Editing a nanobody against a Novosphingobium DUF306 protein

The target is a DUF306 domain-containing protein from the bacterium Novosphingobium, and the sequence used here may be just one domain of it.

Target sequence: MLLRSALILALSLGAASCGTGPKADVQLKGSAWRFALIDGKRPSTDAASIIFLGSKIRVQIGCNLMEGKWSMQDDRLVAAALSQSEIPCNNPVWGQEKAVTALLVATPRLAVDENRMIIQSSGHTAELVRDLQAAK

The binder is a nanobody of 119 residues. Both chains are numbered sequentially, without an antibody numbering scheme.

Starting nanobody: QVQLVESGGGLVQAGGSLRLSCTASGRTLDDYDVAWFRQAPGKEREFLATVRWIGGSTYYMDSVKGRFTISRDKGKNTVYLQMDSLKPEDTAVYYCTARTVTGVKFAYWGQGTQVTVSS

The two are predicted to dock like this:
Amino acid sequence: MLLRSALILALSLGAASCGTGPKADVQLKGSAWRFALIDGKRPSTDAASIIFLGSKIRVQIGCNLMEGKWSMQDDRLVAAALSQSEIPCNNPVWGQEKAVTALLVATPRLAVDENRMIIQSSGHTAELVRDLQAAK
Amino acid sequence: QVQLVESGGGLVQAGGSLRLSCTASGRTLDDYDVAWFRQAPGKEREFLATVRWIGGSTYYMDSVKGRFTISRDKGKNTVYLQMDSLKPEDTAVYYCTARTVTGVKFAYWGQGTQVTVSS
């Protein structure tokens, strides 16, 4: 199985060591994150975010909100029961919303430390930074 | 739960400005995403701008970006839409709407305020 090989790929993003940090679900509960990159490009708005609110995940890239239930299975984010609004947005924000939807439904790998998060599938990658001021 | 009342609409010349207000009662807007939509006669309701409850961040449609500014006054439990450089195609009924942290749809709507931009 090559799941640990994908975790080693995430080490190119500055992670210090594998397997010694706190579990991701402990670091995610009650946290808020801003997107820094979506498929290597900056989000079209500074406001693109993920919020882990209890058992809920809320994702907003542009004018639409996506919400579901989150859990971690090993190093993979499982986002179940996703629903989303369908307001027409500006291009290219709409393309980025679709990319993040595809990422989340693909049961992506998630690597997280105190301030940074990488979410990766075979087709999409997102990098996020913790937003300490958005958390209530 | 929350009730929204828009005000500040009216008749204005092209190139002019108006500020719309959306005042809430029943609950504070601190825990709501608030948005402005508009609807011209015979057209579908159109999203314009939102201010989010987390972080106070904003998002604008390209048709109004740079001309319209959404803002929040927490002390007055009010969200504003400052509309500058108005055009005749901005003529519509403007609606304030809100959603909470539950669900993805805007569930609370005001009755609307008319904006008419004359050429």

The site combines strands, which carry target Ile51, Arg58 and Gln60, with loops around Cys63, Leu65 and the stretch from Ser83 to Asn90. The starting nanobody meets it mainly through the binding loops CDR2 and CDR3, plus nearby framework residues. Every structure and outcome here is computed, and none has been checked by experiment. Each design makes one edit to the parent, meaning the best design so far.

Design 1. Is the T100G variant expected to bind the target worse than the parent? Result: No, it is predicted to bind far better. Binder Thr100, in CDR3, only grazes target Arg58, and glycine does the same. The changes come further along the loop, where binder Thr102 gains a hydrogen bond to target Lys56. Glycine allows backbone angles that a branched threonine resists, so it probably lets CDR3 settle against the target. T100G is carried forward.

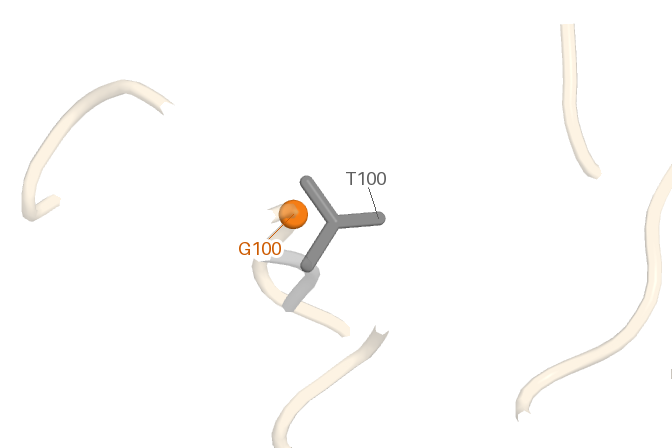
T100G, with the old side chain in gray and the new in orange; target residues are blue in close-ups, but none is near enough to appear here. The close-ups each come from a single predicted structure, whose polar contacts are dashed; the description keeps to bonds found in a majority of the models.

Design 2. Does S57I show enhanced predicted affinity over the parent? Result: No, diminished. Binder Ser57, in CDR2, rests against target Ala47, and isoleucine finds only that same partner. The contacts do not explain the decline, though a larger hydrophobic group with nothing more to cover may be a poor trade for serine.

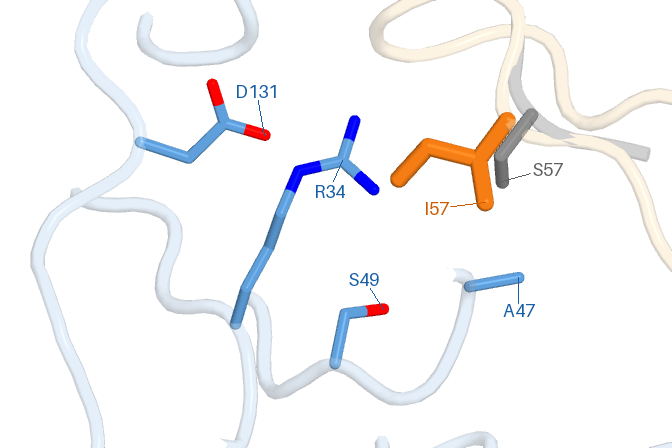
S57I with target Arg34, Ala47, Ser49 and Asp131.

Design 3. Up, down or flat: how does Y32F affect predicted binding? Result: Flat. Binder position 32, in CDR1, makes no lasting contact with the target as either tyrosine or phenylalanine, so the hydroxyl has no evident job at the interface. Elsewhere, binder Tyr59 loses its hydrogen bond to the backbone of target Asn90, at no apparent cost. The parent stays as it is.

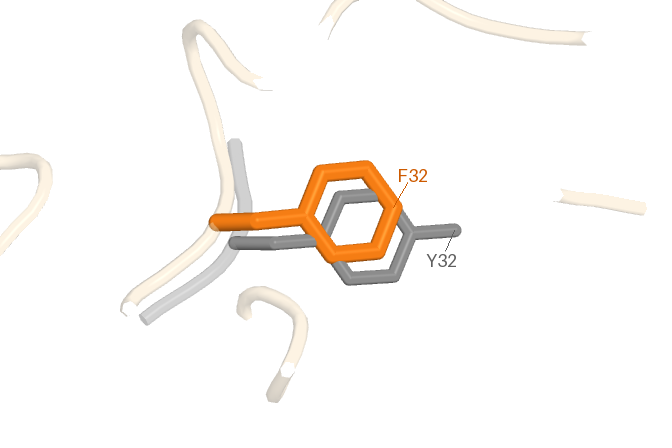
Y32F, with no target residue near enough to be drawn.

Design 4. Can Y59H be regarded as beneficial for engaging the target? Result: No, it is predicted to be strongly detrimental. Binder Tyr59, in CDR2, lies against target Thr45, Gly62 and Cys63, and hydrogen bonds to both the side chain and backbone of Asn90. With histidine, the binder has no reliable placement on the target, so new contacts cannot be read. The smaller, more polar ring probably covers this patch poorly.

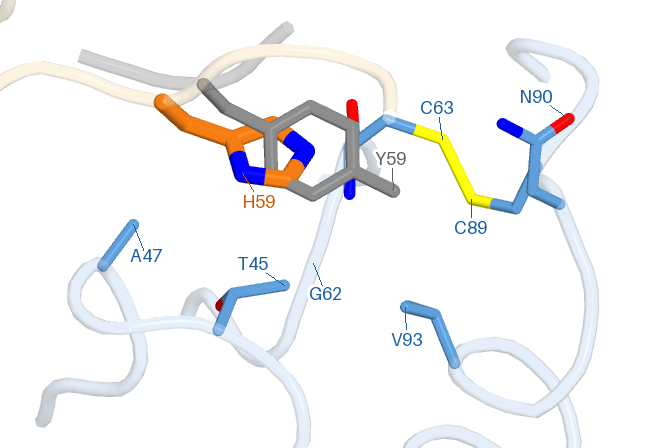
Y59H with target Thr45, Gly62, Cys63, Asn90 and their neighbors.

Design 5. Does V104Y improve complementarity at the interface? Result: No, predicted binding worsens sharply. Binder Val104, in CDR3, nestles among target Leu65, Met66, Glu67, Gln84 and Ser85. Tyrosine picks up Ser83 but gives up Met66 and Glu67. Binder Arg52 gains contact with target Ala47, while binder Val101 and Thr102 lose their hydrogen bonds to target Lys56. The ring seems too large for valine's niche, dislodging the loop around it.

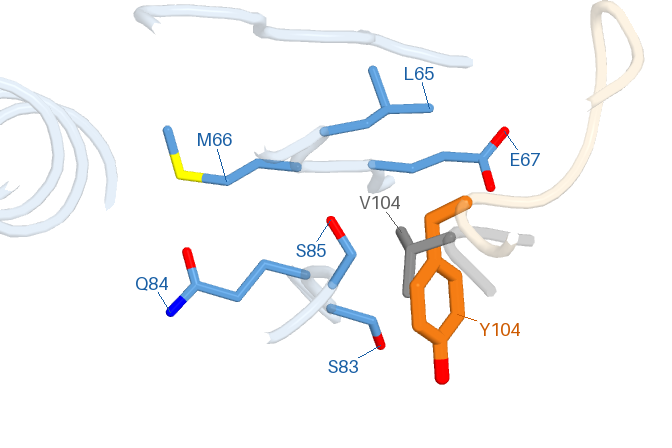
V104Y with target Leu65, Met66, Glu67, Ser83, Gln84 and Ser85.

Design 6. Is Y59Q expected to bind worse than the parent? Result: Yes, far worse in the prediction. Glutamine can donate and accept hydrogen bonds, but it lacks the flat face that binder Tyr59 lays over target Thr45, Gly62 and Cys63. The modelled complex becomes uncertain, as it does with histidine. The ability to hydrogen bond seems insufficient at this position.

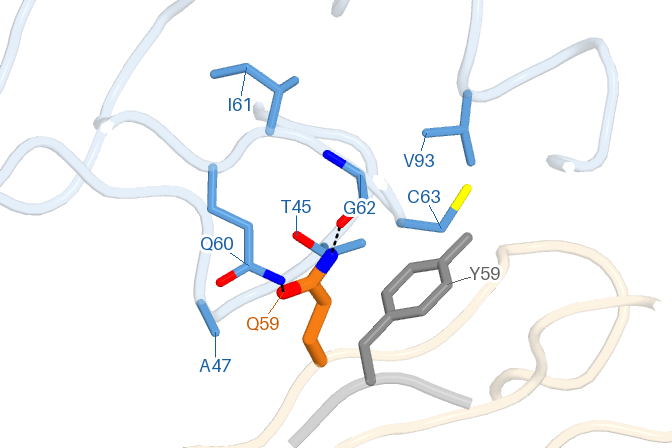
Y59Q with target Thr45, Gln60, Gly62, Cys63, Val93 and their neighbors.

Design 7. Does R99Y show enhanced predicted affinity over the parent? Result: No, greatly diminished. Binder Arg99, in CDR3, leans on target Leu65 and sits close to target Arg58. Separating those positive charges might sound helpful, but the variant docks differently, with Tyr99 against target Ile87 and Pro88. Arginine's long, flexible chain may support the original arrangement in a way that outweighs any repulsion.

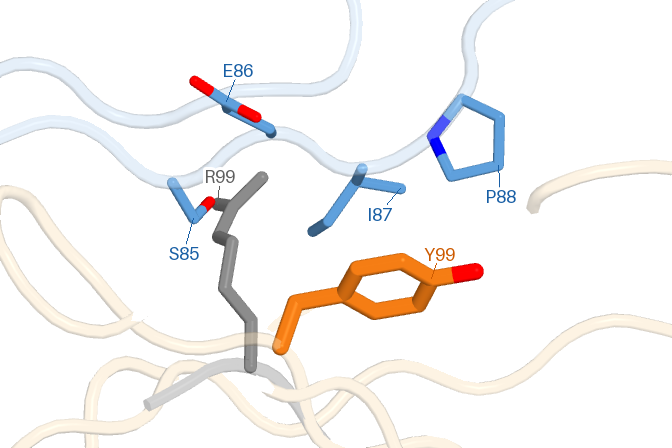
R99Y with target Ser85, Glu86, Ile87 and Pro88, the old binder overlaid on the new pose.

Design 8. Up, down or flat: what does G103P do to predicted binding? Result: Down, by a wide margin. Binder Gly103, in CDR3, hydrogen bonds through its backbone to target Glu67. Proline has no backbone NH to donate, and its ring restricts how the chain can turn. Either feature could explain why the variant has no dependable binding position.

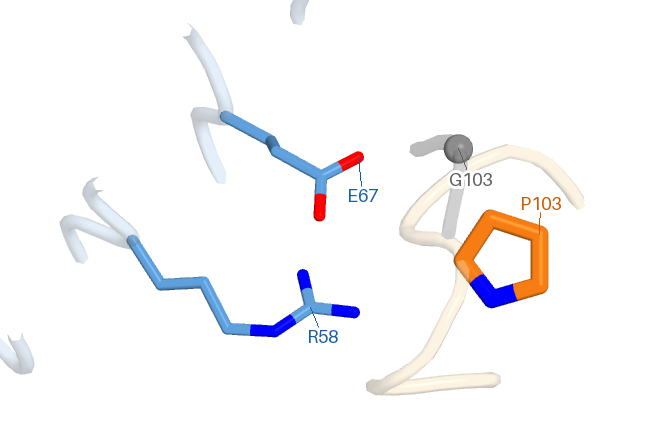
G103P with target Arg58 and Glu67.

Design 9. Can D33W be regarded as beneficial for engaging the target? Result: No, it is predicted to be highly detrimental. Binder Asp33, in CDR1, only brushes target Arg58 and Gln60, yet tryptophan here leaves the docking unresolved. The edit removes a negative charge near a positive target residue and adds a great deal of bulk, and either may be responsible. A light contact need not mean spare room.

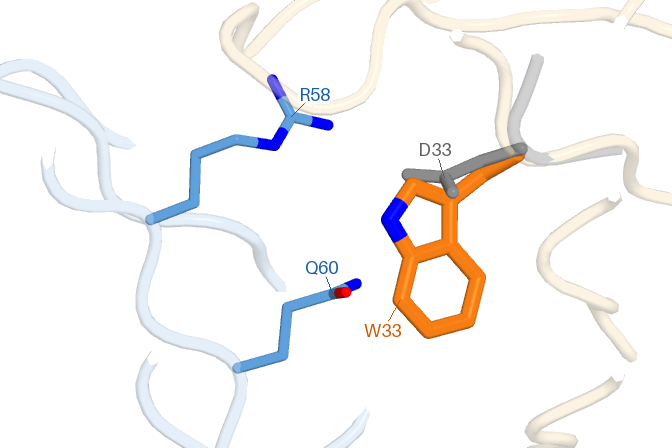
D33W with target Arg58 and Gln60, the variant overlaid on the earlier design's pose.

Design 10. Does V104M improve complementarity at the interface? Result: No, predicted binding gets much worse. Methionine is hydrophobic like binder Val104, but longer, unbranched and more flexible. Valine fits between target Leu65 to Glu67 on one side and Gln84 and Ser85 on the other, whereas the methionine variant yields no trustworthy complex. Together with the tyrosine result, this suggests that size and shape matter here beyond hydrophobicity.

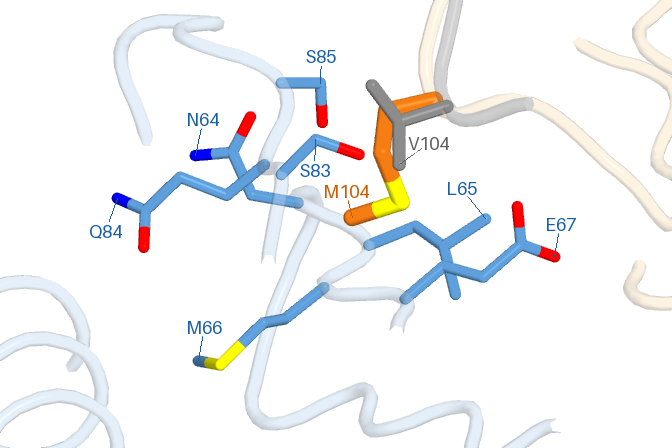
V104M with target Leu65 to Glu67 and Ser83 to Ser85, the variant overlaid on the earlier design's pose.

Design 11. Is G55S expected to bind worse than the parent? Result: Yes, it is predicted to bind far worse. Binder Gly55, in CDR2, makes only glancing contact with target Ala134, and with serine the binder's placement becomes doubtful. So faint a contact cannot explain the loss. One possibility is that the loop needs a backbone turn that glycine makes most easily.

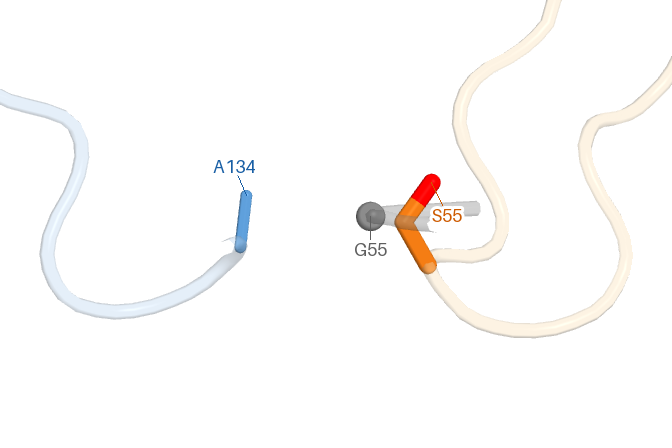
G55S with target Ala134, the variant overlaid on the earlier design's pose.

Design 12. Does Y59F show enhanced predicted affinity over the parent? Result: Yes, enhanced. Removing the hydroxyl from binder Tyr59 ends its hydrogen bonds to target Asn90, and the backbone of binder Tyr60 loses its bond to Asn90 too. However, the ring keeps target Thr45, Gly62 and Cys63 and adds Cys89 and Val93. Set beside histidine and glutamine, this suggests that the patch rewards a nonpolar aromatic face more than polar partners. Y59F joins T100G in the parent.

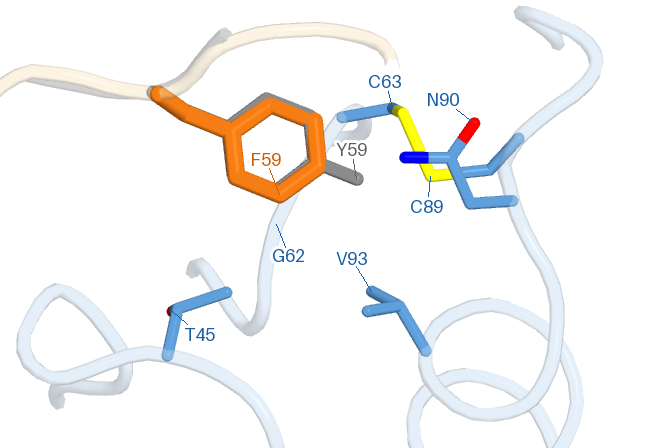
Y59F with target Thr45, Gly62, Cys63, Cys89, Asn90 and Val93.

Design 13. Up, down or flat: how does R52K affect predicted binding? Result: Down. Binder Arg52, in CDR2, hydrogen bonds to target Ser49 and Gln60 and also lies along Gln60. Lysine keeps the charge and the Ser49 bond, but swaps Gln60 for the backbone of Ala47. Binder Phe59 also loses touch with target Cys89 and Val93, and binder Asp62 stops resting against Asn90. Arginine's broad, flat tip probably bridges the strands in a way that lysine's single amine cannot.

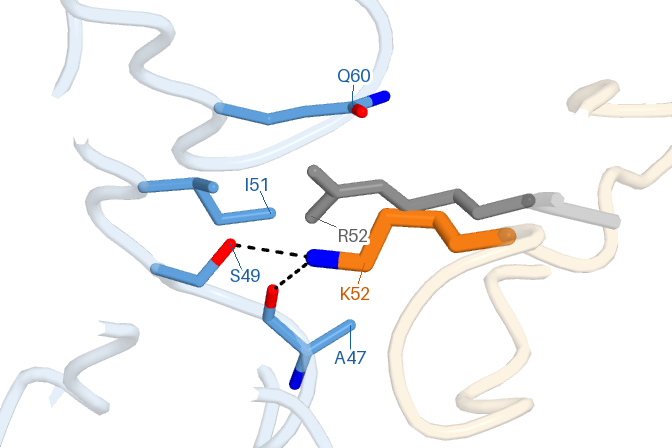
R52K with target Ala47, Ser49, Ile51 and Gln60.

Design 14. With Phe59 now in the parent, can S57I be regarded as beneficial? Result: No, it is predicted to be detrimental. Binder position 57 again touches only target Ala47 with either side chain, and this time binder Phe59 loses contact with target Cys89. Isoleucine may nudge the neighboring ring, although that would not account for its earlier decline. Both parents favor serine.

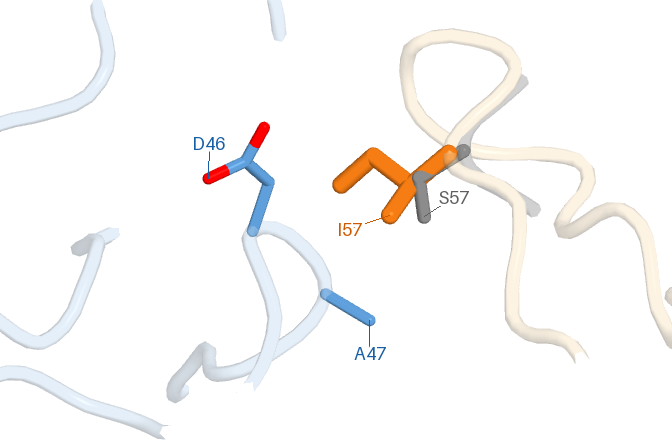
S57I with target Asp46 and Ala47.

Design 15. Does G100Y improve complementarity at the interface? Result: No, predicted binding worsens greatly. In the current parent, the backbone of binder Gly100 hydrogen bonds to target Arg58. With tyrosine there, no convincing complex emerges. Glycine has now fared better than both threonine and tyrosine, which fits the idea that CDR3 needs backbone freedom or very little bulk at this point.

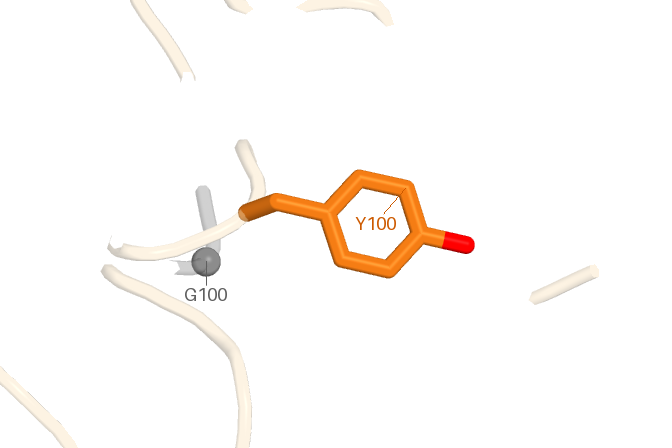
G100Y, with no target residue close enough to appear.

Design 16. Is V101A expected to bind worse than the parent? Result: No, its predicted binding is about the same. Binder Val101, in CDR3, reaches target Lys56 and Arg58 through backbone hydrogen bonds, which alanine keeps. Binder Gly100 and Gly103 lose their backbone bonds to Arg58, while binder Phe106 gains contact with target Ile87. These shifts may offset each other, and valine's extra carbons seem to matter little. The parent keeps valine.

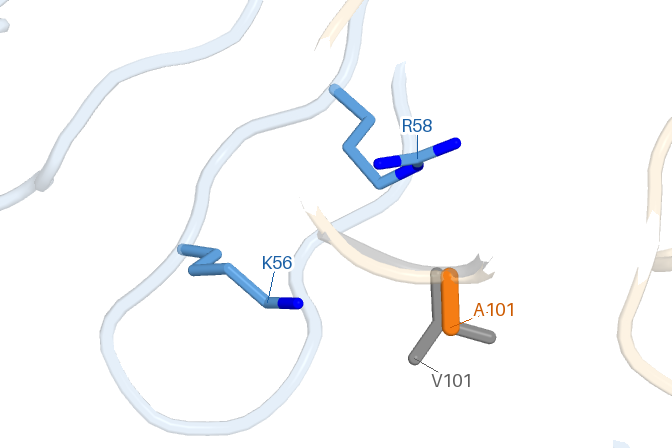
V101A with target Lys56 and Arg58.

Design 17. Does V104P show enhanced predicted affinity over the parent? Result: No, diminished. Proline keeps binder Val104's contacts with target Leu65, Ser83, Gln84 and Ser85, but loses Met66 and Glu67. Binder Gly100 and Val101 lose their bonds to target Arg58, as Thr102 does to Lys56. New contacts do not make up for this: binder Asp33 forms a salt bridge with Arg58, Trp53 rests against it, and Ile54 meets target Leu53. Proline is near valine in size, but its constrained backbone probably reshapes CDR3.

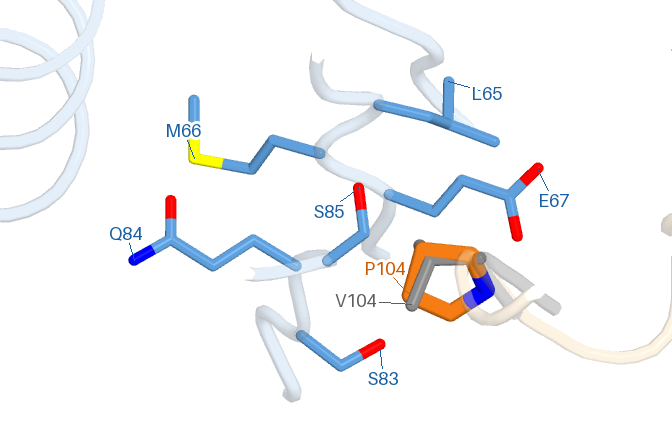
V104P with target Leu65, Met66, Glu67, Ser83, Gln84 and Ser85.

The best design overall is T100G+Y59F, from design 12. It is predicted to bind far better than the starting nanobody, and its interface is modelled with confidence.

Final nanobody: QVQLVESGGGLVQAGGSLRLSCTASGRTLDDYDVAWFRQAPGKEREFLATVRWIGGSTFYMDSVKGRFTISRDKGKNTVYLQMDSLKPEDTAVYYCTARGVTGVKFAYWGQGTQVTVSS

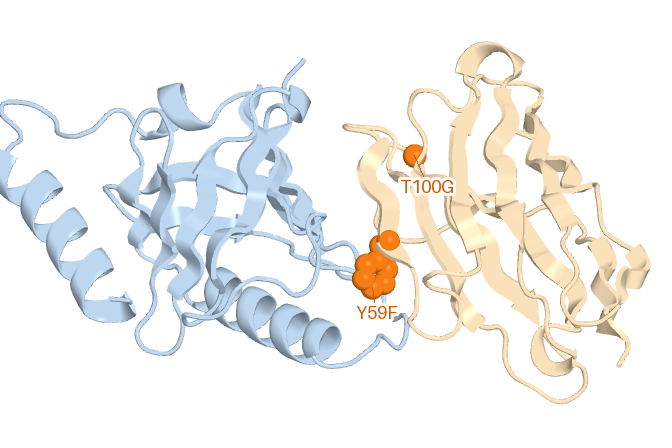
The whole final complex, with the target in pale blue, the binder in pale orange and the positions that differ from the start as orange spheres.

So what does this target want from a binder? In CDR3, the predictions favor a loop that offers its backbone to target Lys56, Arg58 and Glu67. That means glycine at binder positions 100 and 103, with Thr102 adding a hydrogen bond to Lys56 and either valine or alanine at 101. Position 104 does best with a compact, branched valine between target Leu65 to Glu67 and Ser83 to Ser85. Arginine is preferred to tyrosine at 99, despite the like charge nearby.

In CDR2, the predictions favor a nonpolar aromatic ring at 59 over target Thr45, Gly62, Cys63, Cys89 and Val93, arginine at 52 bridging Ser49 and Gln60, and small residues at 55 and 57. Binder Ile54 on target Ile51, framework Phe47 on Cys63 and Ile87, and framework Met61 and Asp62 around Asn90 complete the modelled interface, though no edit tests them.

The predictions disfavor bulky rings at binder positions 33, 100 and 104, methionine at 104, proline at 103 or 104, and histidine or glutamine at 59. They also count against isoleucine at 57 and even the mild-looking swaps to lysine at 52 and serine at 55.